Side-chain substitutions in a minibinder against a DinB-like protein

The site on this DinB-like domain-containing protein from Bacillaceae posed a problem of mixed chemistry. A binder had to accommodate a polar cluster of histidines and arginine, together with neighboring helices and long loops in which nonpolar side chains lay among charged ones. Nothing was measured in the laboratory; all structures and outcomes were computed predictions.

Target sequence: MALSHLQEIRSELFDTIEGLSDQQLNEIPAFGGWSIAQVLFHVHQVEMYFITLAQQALEGASEAVKDIDLSKVPDRTVKAKSPIDPPTEPKSREELVSRLNHSRGKVIAFLNGTDPAVLSEKSAKHPVFGRLNLKQTIEFIGGHEKRHIGQIEEIRKNLIAI

Starting binder, 85 residues: QDDDDDDDELNIQVFLFMFADLAEIALPIIRDSGGPEELEDFEEFMENVLEVARRFKNPEDLVRFLQEAQDEMEEFLEDFVLKKR

In silico complex, binder last:
């Protein structure tokens, strides 16, 4: 996934929260589930997890794997029957944006500092896909974020009131 | 320090949320590559893992359990995801 595409996805993420107060970010929707703030924090946490795995894989032995179809990563048409309860601690917009900028900064630094050939030659474990090369490990980060942009847009339509 | 230091309790919450979120990504894959019985079996697996995970009080035991659950998830998904390589 190109660096410009990751930045486009992040810009889309920030657009989804434009104009929302901290109270609106932390409000649990009437239909239940997660607040926008909880989704944003989760996006940051998953980004940190996979970038850490990618960085660790640079130090390990090469294990090349073929590309996998990641097109369904953003697909939310099948949802879990028993969703987990997210952490309840409220978070400000400033903290969430700062954390998201930090984890994206690590992804940017990784892509800028790593030979493209190495991204194809090395791989990291993935709980769903078994093992992804590092190019697709980064692609998953973007697709996962895109998945949650859709979630936030759904929440926003149901929370935006006075 | 807030983002890269020893946040063991936060890391455990990350593992739990990440397991549930990542397992949910597998659902449309199982639906399209398997069928309703396989989807129901996987959903039951997810529910069982989450039910057990909520009972742990020791962070290290929870992390080990979730790592084992991720290994079992990979085994379940082998026919639907990994053999498509």
């Amino acid at each position: 996934m190109a660096l410009s595409h990751l930045q486009e996805i992040r810009s889309e993420l920030f657009d989804t929260i434009e104009g929302l107060s901290d109270q609106q970010l932390n409000e649990i929707p009437a239909f239940g589930g997660w607040s926008i703030a909880q989704v944003l924090f989760h996006v940051h946490q998953v980004e940190m997890y996979f970038i850490t795995l990618a960085q660790q894989a640079l130090e390990g032995a090469s294990e090349a794997v073929k590309d996998i179809d990641l097109s369904k990563v953003p697909d939310r048409t099948v949802k879990a029957k028993s969703p987990i309860d997210p952490p309840t601690e409220p978070k400000s917009r400033e903290e969430l944006v700062s954390r998201l900028n930090h984890s994206r900064g690590k992804v940017i630094a990784f892509l800028n500092g790593t030979d493209p050939a190495v991204l194809s030659e090395k791989s990291a474990k993935h709980p769903v896909f078994g093992r992804l090369n590092l190019k697709q490990t980064i692609e998953f980060i973007g697709g996962h974020e895109k998945r949650h942009i859709g979630q936030i847009e759904e929440i926003r339509k149901n929370l935006i009131a006075i | 320090q807030d983002d890269d230091d020893d946040d063991d309790e936060l890391n455990i919450q990350v593992f739990l949320f990440m397991f549930a979120d990542l397992a949910e990504i597998a659902l449309p894959i199982i639906r399209d590559s398997g069928g309703p019985e396989e989807l129901e079996d996987f959903e039951e697996f997810m529910e069982n893992v989450l039910e057990v995970a909520r009972r742990f009080k020791n962070p290290e035991d929870l992390v080990r359990f979730l790592q084992e659950a991720q290994d079992e998830m990979e085994e379940f998904l082998e026919d639907f995801v990994l053999k498509k390589r």

In the starting model, binder helix 1 lay across the site, with its D21 hydrogen-bonded to target H42, H144 and H148. Helix 2 met the target loop around K81, and helix 3 the target loop around P127. Below, residues belong to the binder unless marked as the target's. Each round was built on and compared with the reference, the best design up to that point.

Round 1. The binder with L16F was predicted to underperform the starting design. In helix 1, L16 had only grazed target I84, whereas phenylalanine rested against it. F17 and A20 both lost contact with that same residue, suggesting that the ring competed with its neighbors for one surface.

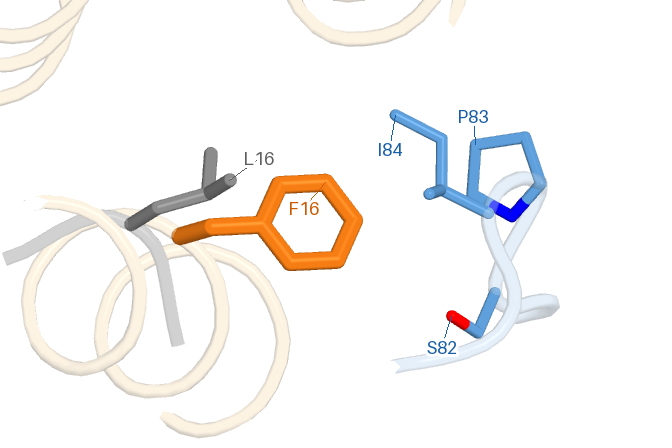
L16F, with the old side chain in gray, the new one in orange, and target S82, P83 and I84 in blue. Dashes in these pictures mark polar contacts in a single prediction; the discussion ignores those that don't recur across predictions.

Round 2. With E74S, the predicted hold on the target tightened. The helix 3 glutamate had lain against target G130, while serine made a backbone-to-backbone hydrogen bond with target P127, and L82 gained contact with target I68. A smaller, uncharged side chain may have let the helix settle against the loop. E74S was carried forward.

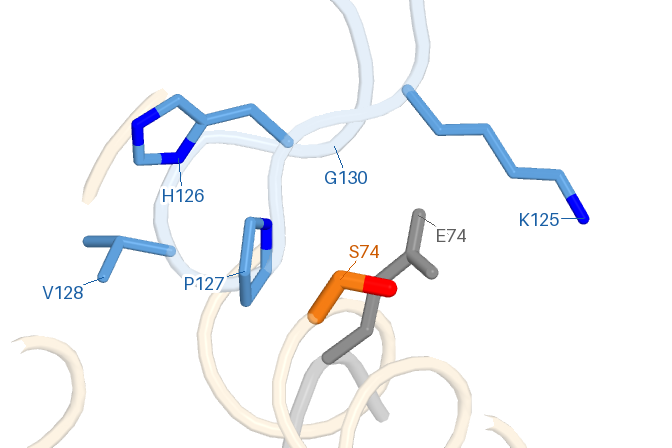
E74S beside target K125, H126, P127, V128 and G130.

Round 3. For predicted binding, Q13F/P28K/R54K was beneficial. In helix 1, K28 kept proline's contacts with target D75 and V78, reached target K72 and formed a salt bridge with target D75. Neither F13 nor K54 touched the target steadily. The pose shifted, bringing L10 onto target T52 and L53. The new charge pair and the removal of a helical proline were plausible causes, but no substitution was tested alone. All three entered the reference.

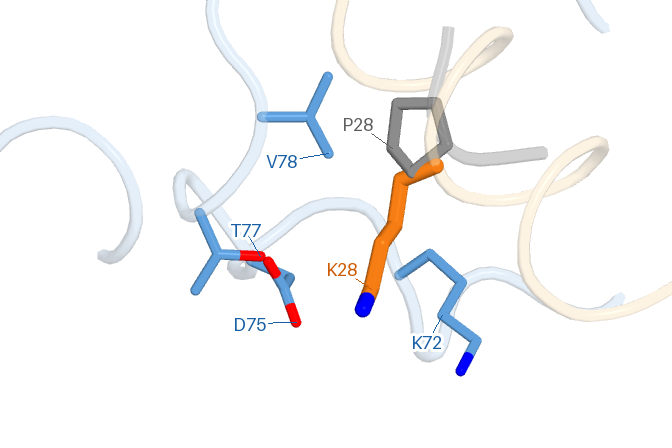
P28K with target K72, D75, T77 and V78.

Round 4. The binder with D4E/L10F/L77Q was predicted to fall far short of the reference, and it could not be placed reliably on the target. D4 had been peripheral, but L10, in the loop before helix 1, had covered target Y49, T52 and L53, and L77 in helix 3 had met target V128. Added bulk or polarity at these largely nonpolar contacts may have been responsible.

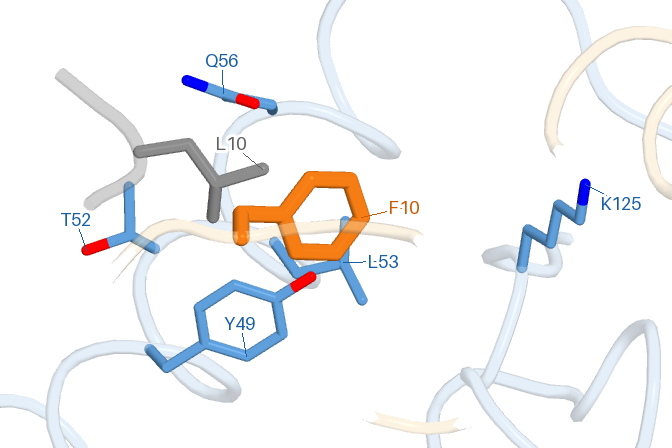
L10F, with the variant laid onto the earlier pose, near target Y49, T52, L53 and Q56.

Round 5. With S74F, the modelled grip on the target loosened. Serine had by now come to rest on target V128, and phenylalanine extended that contact to target F129 and G130. However, L10, V14 and F15 lost their contacts with target L53, V46 and P127, respectively. As in round 2, the smaller residue appeared to seat the binder better.

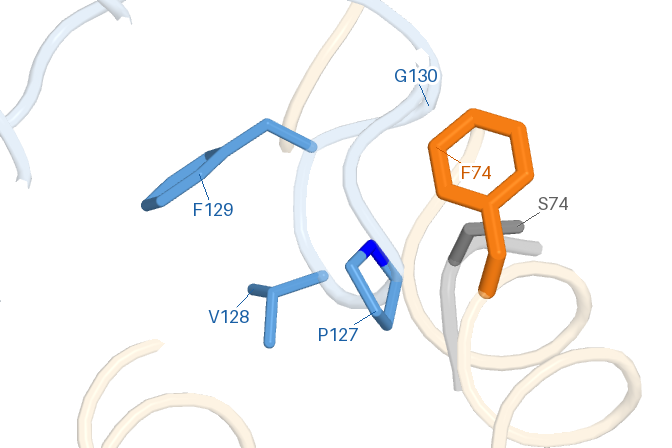
S74F against target P127, V128, F129 and G130.

Round 6. As far as predicted binding went, I25Q was highly detrimental. From helix 1, isoleucine had fitted among target V73, F129, F140 and R147; the variant yielded no dependable complex. A polar amide was probably ill suited to this mostly hydrophobic pocket, where it would shed water and find few hydrogen-bond partners.

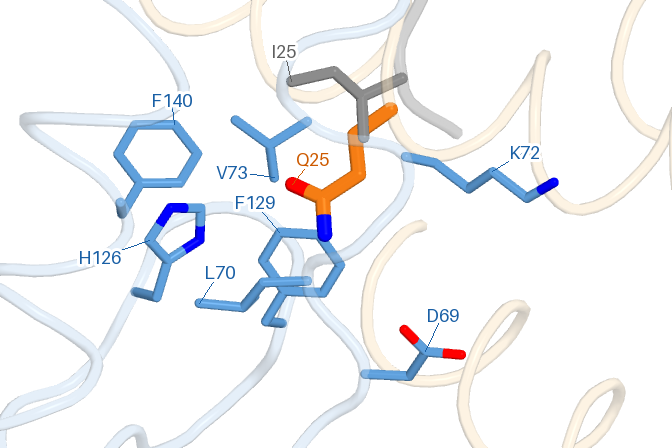
I25Q, with the variant laid onto the earlier pose, among target V73, H126, F129 and F140.

Round 7. The binder with E9D/D32S/L77I was expected to bind much more weakly than the reference. In helix 1, S32 gave up the salt bridge to target K72. I77 still met target V128, while D9 lacked glutamate's faint contacts with target T52 and Q56. L10 also left target T52 and L53, and I25 left target F129. The lost charge pair may have contributed, although the three effects could not be separated.

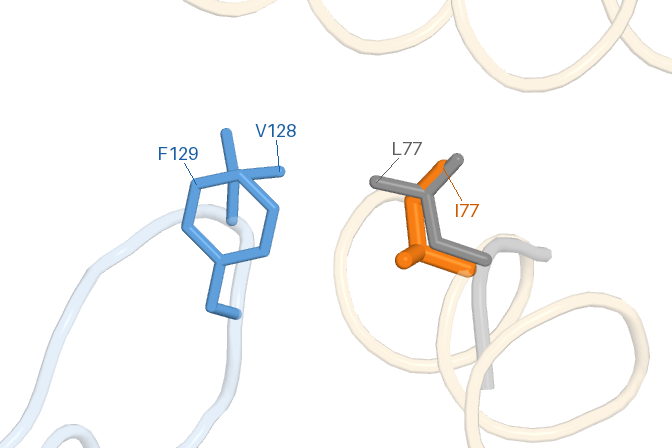
L77I beside target V128 and F129.

Round 8. With Q70L, the computed hold on the target strengthened. The helix 3 glutamine had touched only target P127, whereas leucine covered target V128 as well, and a hydrocarbon side chain plausibly suited this nonpolar pair. Elsewhere, L22 replaced I25 against target F140, and M18 left target Y49. Q70L joined the reference.

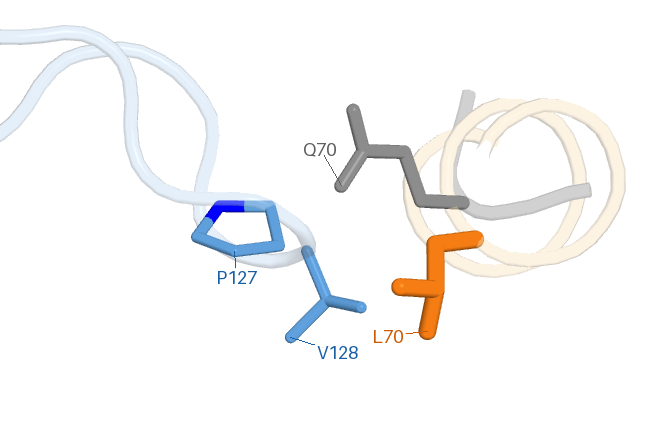
Q70L beside target P127 and V128.

Round 9. For modelled binding, V14L was strongly detrimental. Both side chains reached from helix 1 to target Q45, V46 and Y49, but L10 moved from target T52 and L53 to target Q45, and F15 lost target P127. The longer leucine may have overfilled a close fit and displaced its neighbors.

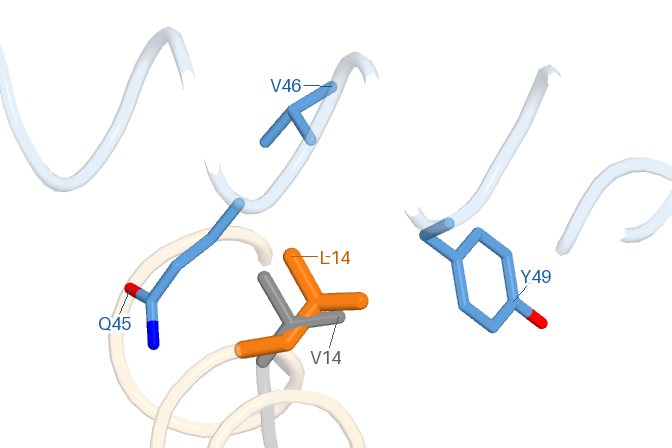
V14L against target Q45, V46 and Y49.

Round 10. The binder with L22S/L27E/L50F was predicted to underperform the reference by a wide margin, with no trustworthy placement on the target. In helix 1, L22 had contacted target P127, V128 and F140, and L27 target V78; in helix 2, L50 had met target K81 and P83. Two hydrophobic side chains became polar and a third grew, and any of these changes could have disrupted the fit.

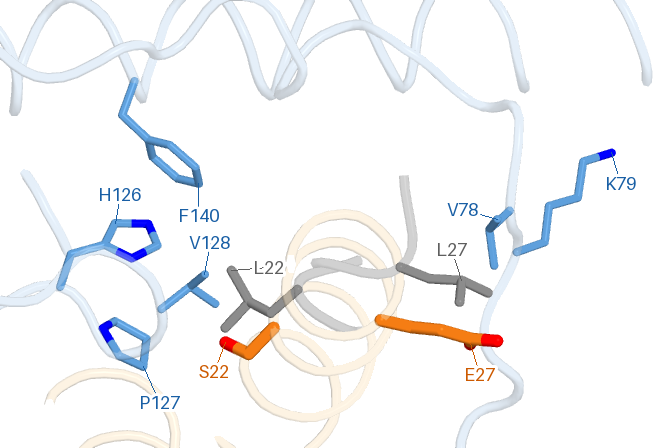
L22S and L27E with target V78, K79, P127, V128 and F140.

Round 11. With E9A/V14S/E24A, the predicted hold loosened greatly. In helix 1, A24 lost the salt bridge to target R147 and the hydrogen bond to the backbone of target A80. S14 kept target Q45 but no longer reached target V46 or Y49, and A9 made no lasting contact. Polar anchoring and nonpolar packing were removed together, so neither could be singled out.

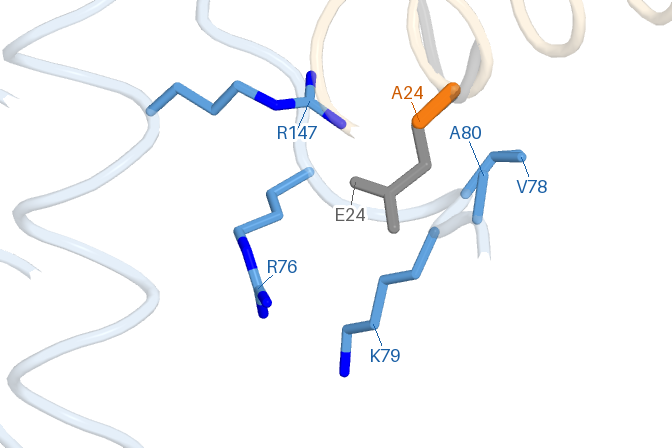
E24A with target R76, V78, K79, A80 and R147.

Round 12. In terms of computed binding, F17G was detrimental. The helix 1 ring had lain against target W34, I84, P86 and P87, whereas glycine merely brushed target W34 and H42. F13 moved onto the two target prolines, apparently without making up for the missing ring, and L10 left its usual patch. Glycine may also have destabilized the helix.

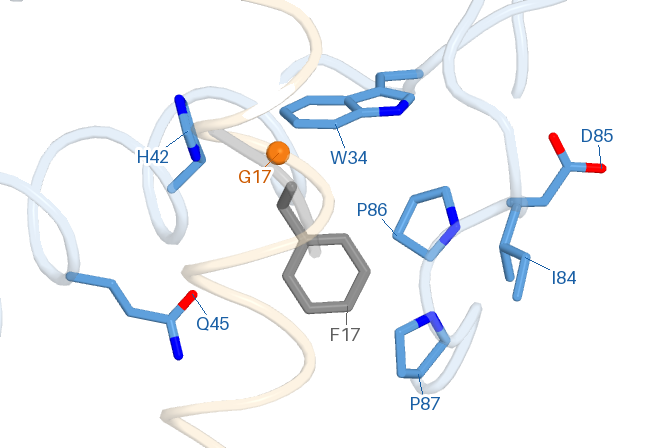
F17G among target W34, H42, I84, P86 and P87.

Round 13. The binder with L70A/D71E/S74N roughly matched the reference in predicted binding. Along helix 3, E71 preserved the salt bridge to target K125, and N74 kept the hydrogen bond that serine now made to the backbone of target V128. A70 retained target P127 but lost target V128. The conserved polar contacts may explain the tolerance, although opposing effects could have cancelled. The reference was unchanged.

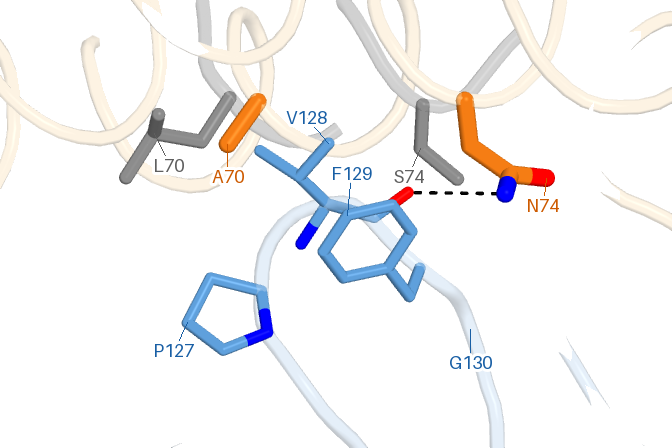
S74N and L70A beside target P127, V128, F129 and G130.

Round 14. With L50A, the modelled hold weakened. Leucine had reached from helix 2 to target K81 and P83, and alanine made no stable contact. No other contacts changed, so the lost packing was the likeliest cause.

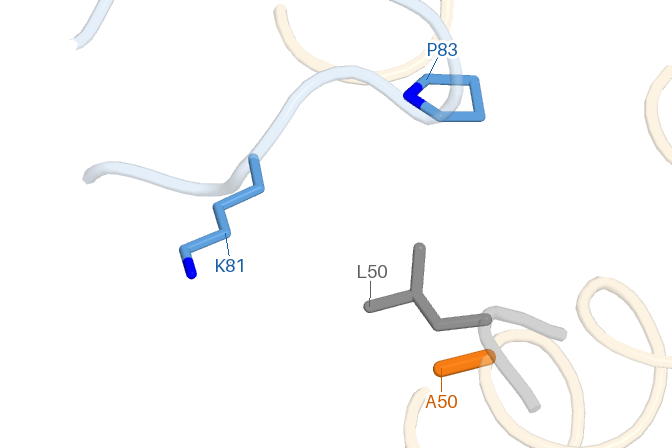
L50A near target K81 and P83.

Round 15. For predicted binding, L10D was detrimental. Aspartate abandoned leucine's contacts with target Y49, T52 and L53, probably because a carboxylate prefers water to such a surface. Farther away, D71 lost its salt bridge to target K125, and V81 its backbone hydrogen bond with target D69.

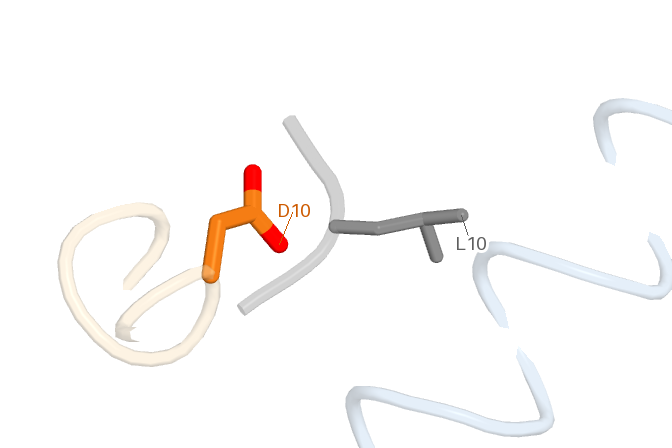
L10D, with the old binder laid onto the new pose and no target residue near enough to draw.

Round 16. The binder with E9G was predicted to bind far less well than the reference. This loop glutamate had only skimmed target T52 and Q56, and glycine made no steady contact, a difference too small to explain the result. The pose shifted, with L10 leaving target T52 and L53 and V14 leaving target V46. E9 may have helped position the loop indirectly.

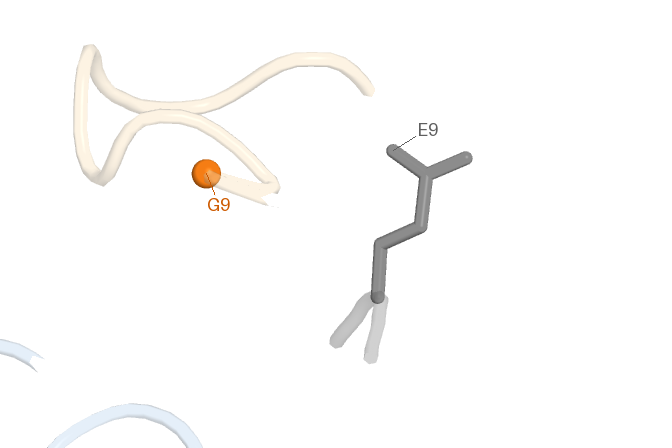
E9G, with the old binder laid onto the new pose and no target residue within drawing range.

Round 17. With E9R/V14L/L77Y, the expected hold loosened sharply. R9 found no stable partner, L14 kept valine's partners, and Y77 touched target F129 in addition to target V128. The binder moved, separating L10, F17 and L70 from target L53, P87 and V128, respectively. V14L alone had been very costly in round 9 and might have sufficed here.

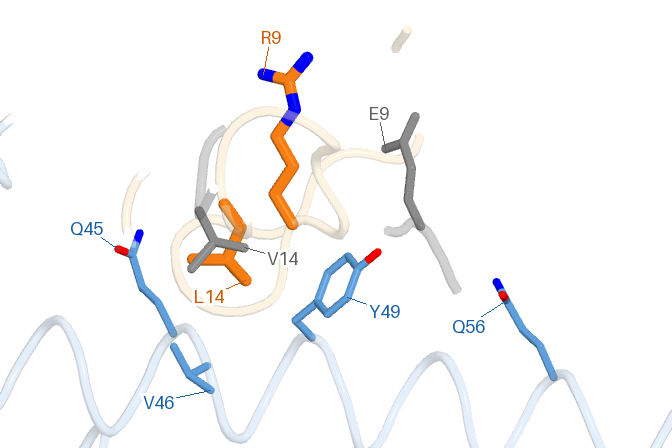
V14L and E9R with target Q45, V46, Y49 and Q56.

Round 18. As far as modelled binding went, I29F was severely detrimental. In helix 1, phenylalanine kept isoleucine's contacts with target K72 and F129 and added target D69. However, V81 lost target I68, L10 lost target L53, and the salt bridge from D71 to target K125 broke. The ring may have acted as a wedge.

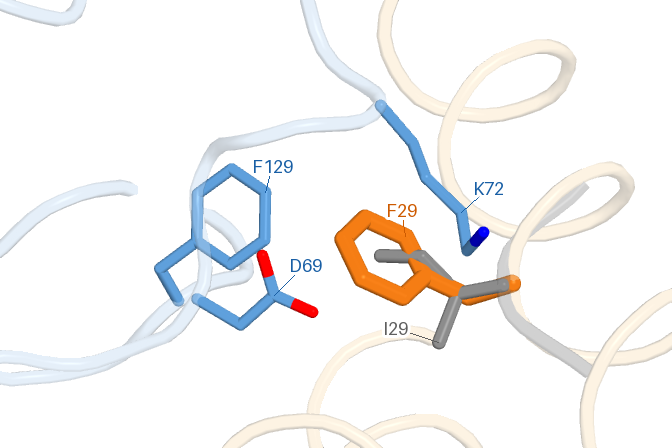
I29F beside target D69, K72 and F129.

The best design was the reference established in round 8. It carried Q13F/P28K/R54K/Q70L/E74S, had a confidently modelled interface, and was predicted to bind far better than the starting design.

Final binder: QDDDDDDDELNIFVFLFMFADLAEIALKIIRDSGGPEELEDFEEFMENVLEVAKRFKNPEDLVRFLQEALDEMSEFLEDFVLKKR

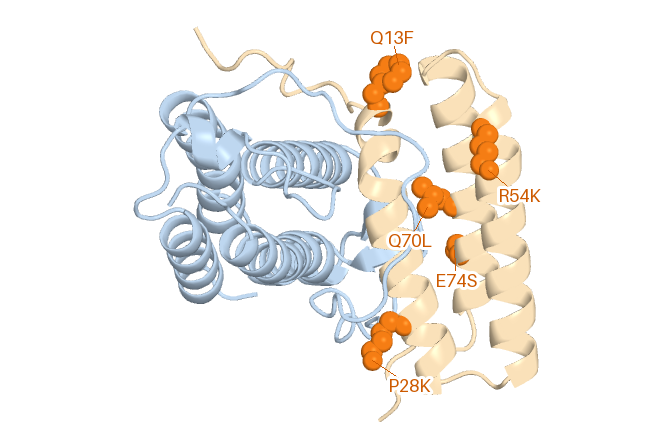
The final complex, with the target in pale blue, the binder in pale orange, and side chains that differ from the start as orange spheres.

The predictions favored a binder whose helix 1 combined polar anchors with closely fitted hydrophobic side chains. D21, which was never varied, engaged the target histidines, and both D21 and E24 paired with target R147. The favored nonpolar set comprised a compact valine at position 14, an aromatic ring at 17 and isoleucines at 25 and 29, supported outside the helix by leucines at 10 and 50. L22, L27 and L77 added packing, and K28 and D32 complemented target D75 and K72, although these five, like E24, were varied only in combination.

Against target P127 and V128, the predictions favored a nonpolar residue at position 70 and a small, neutral, polar one at 74, with an acid at 71 facing target K125. They disfavored extra bulk at 14, 16, 29 and 74, polar replacements at 10 and 25, and truncation at 17 and 50. E9 was best retained, since every design that altered it fared much worse. Enlarged side chains often gained a local contact while others were lost, so the fit of the whole binder was the better guide.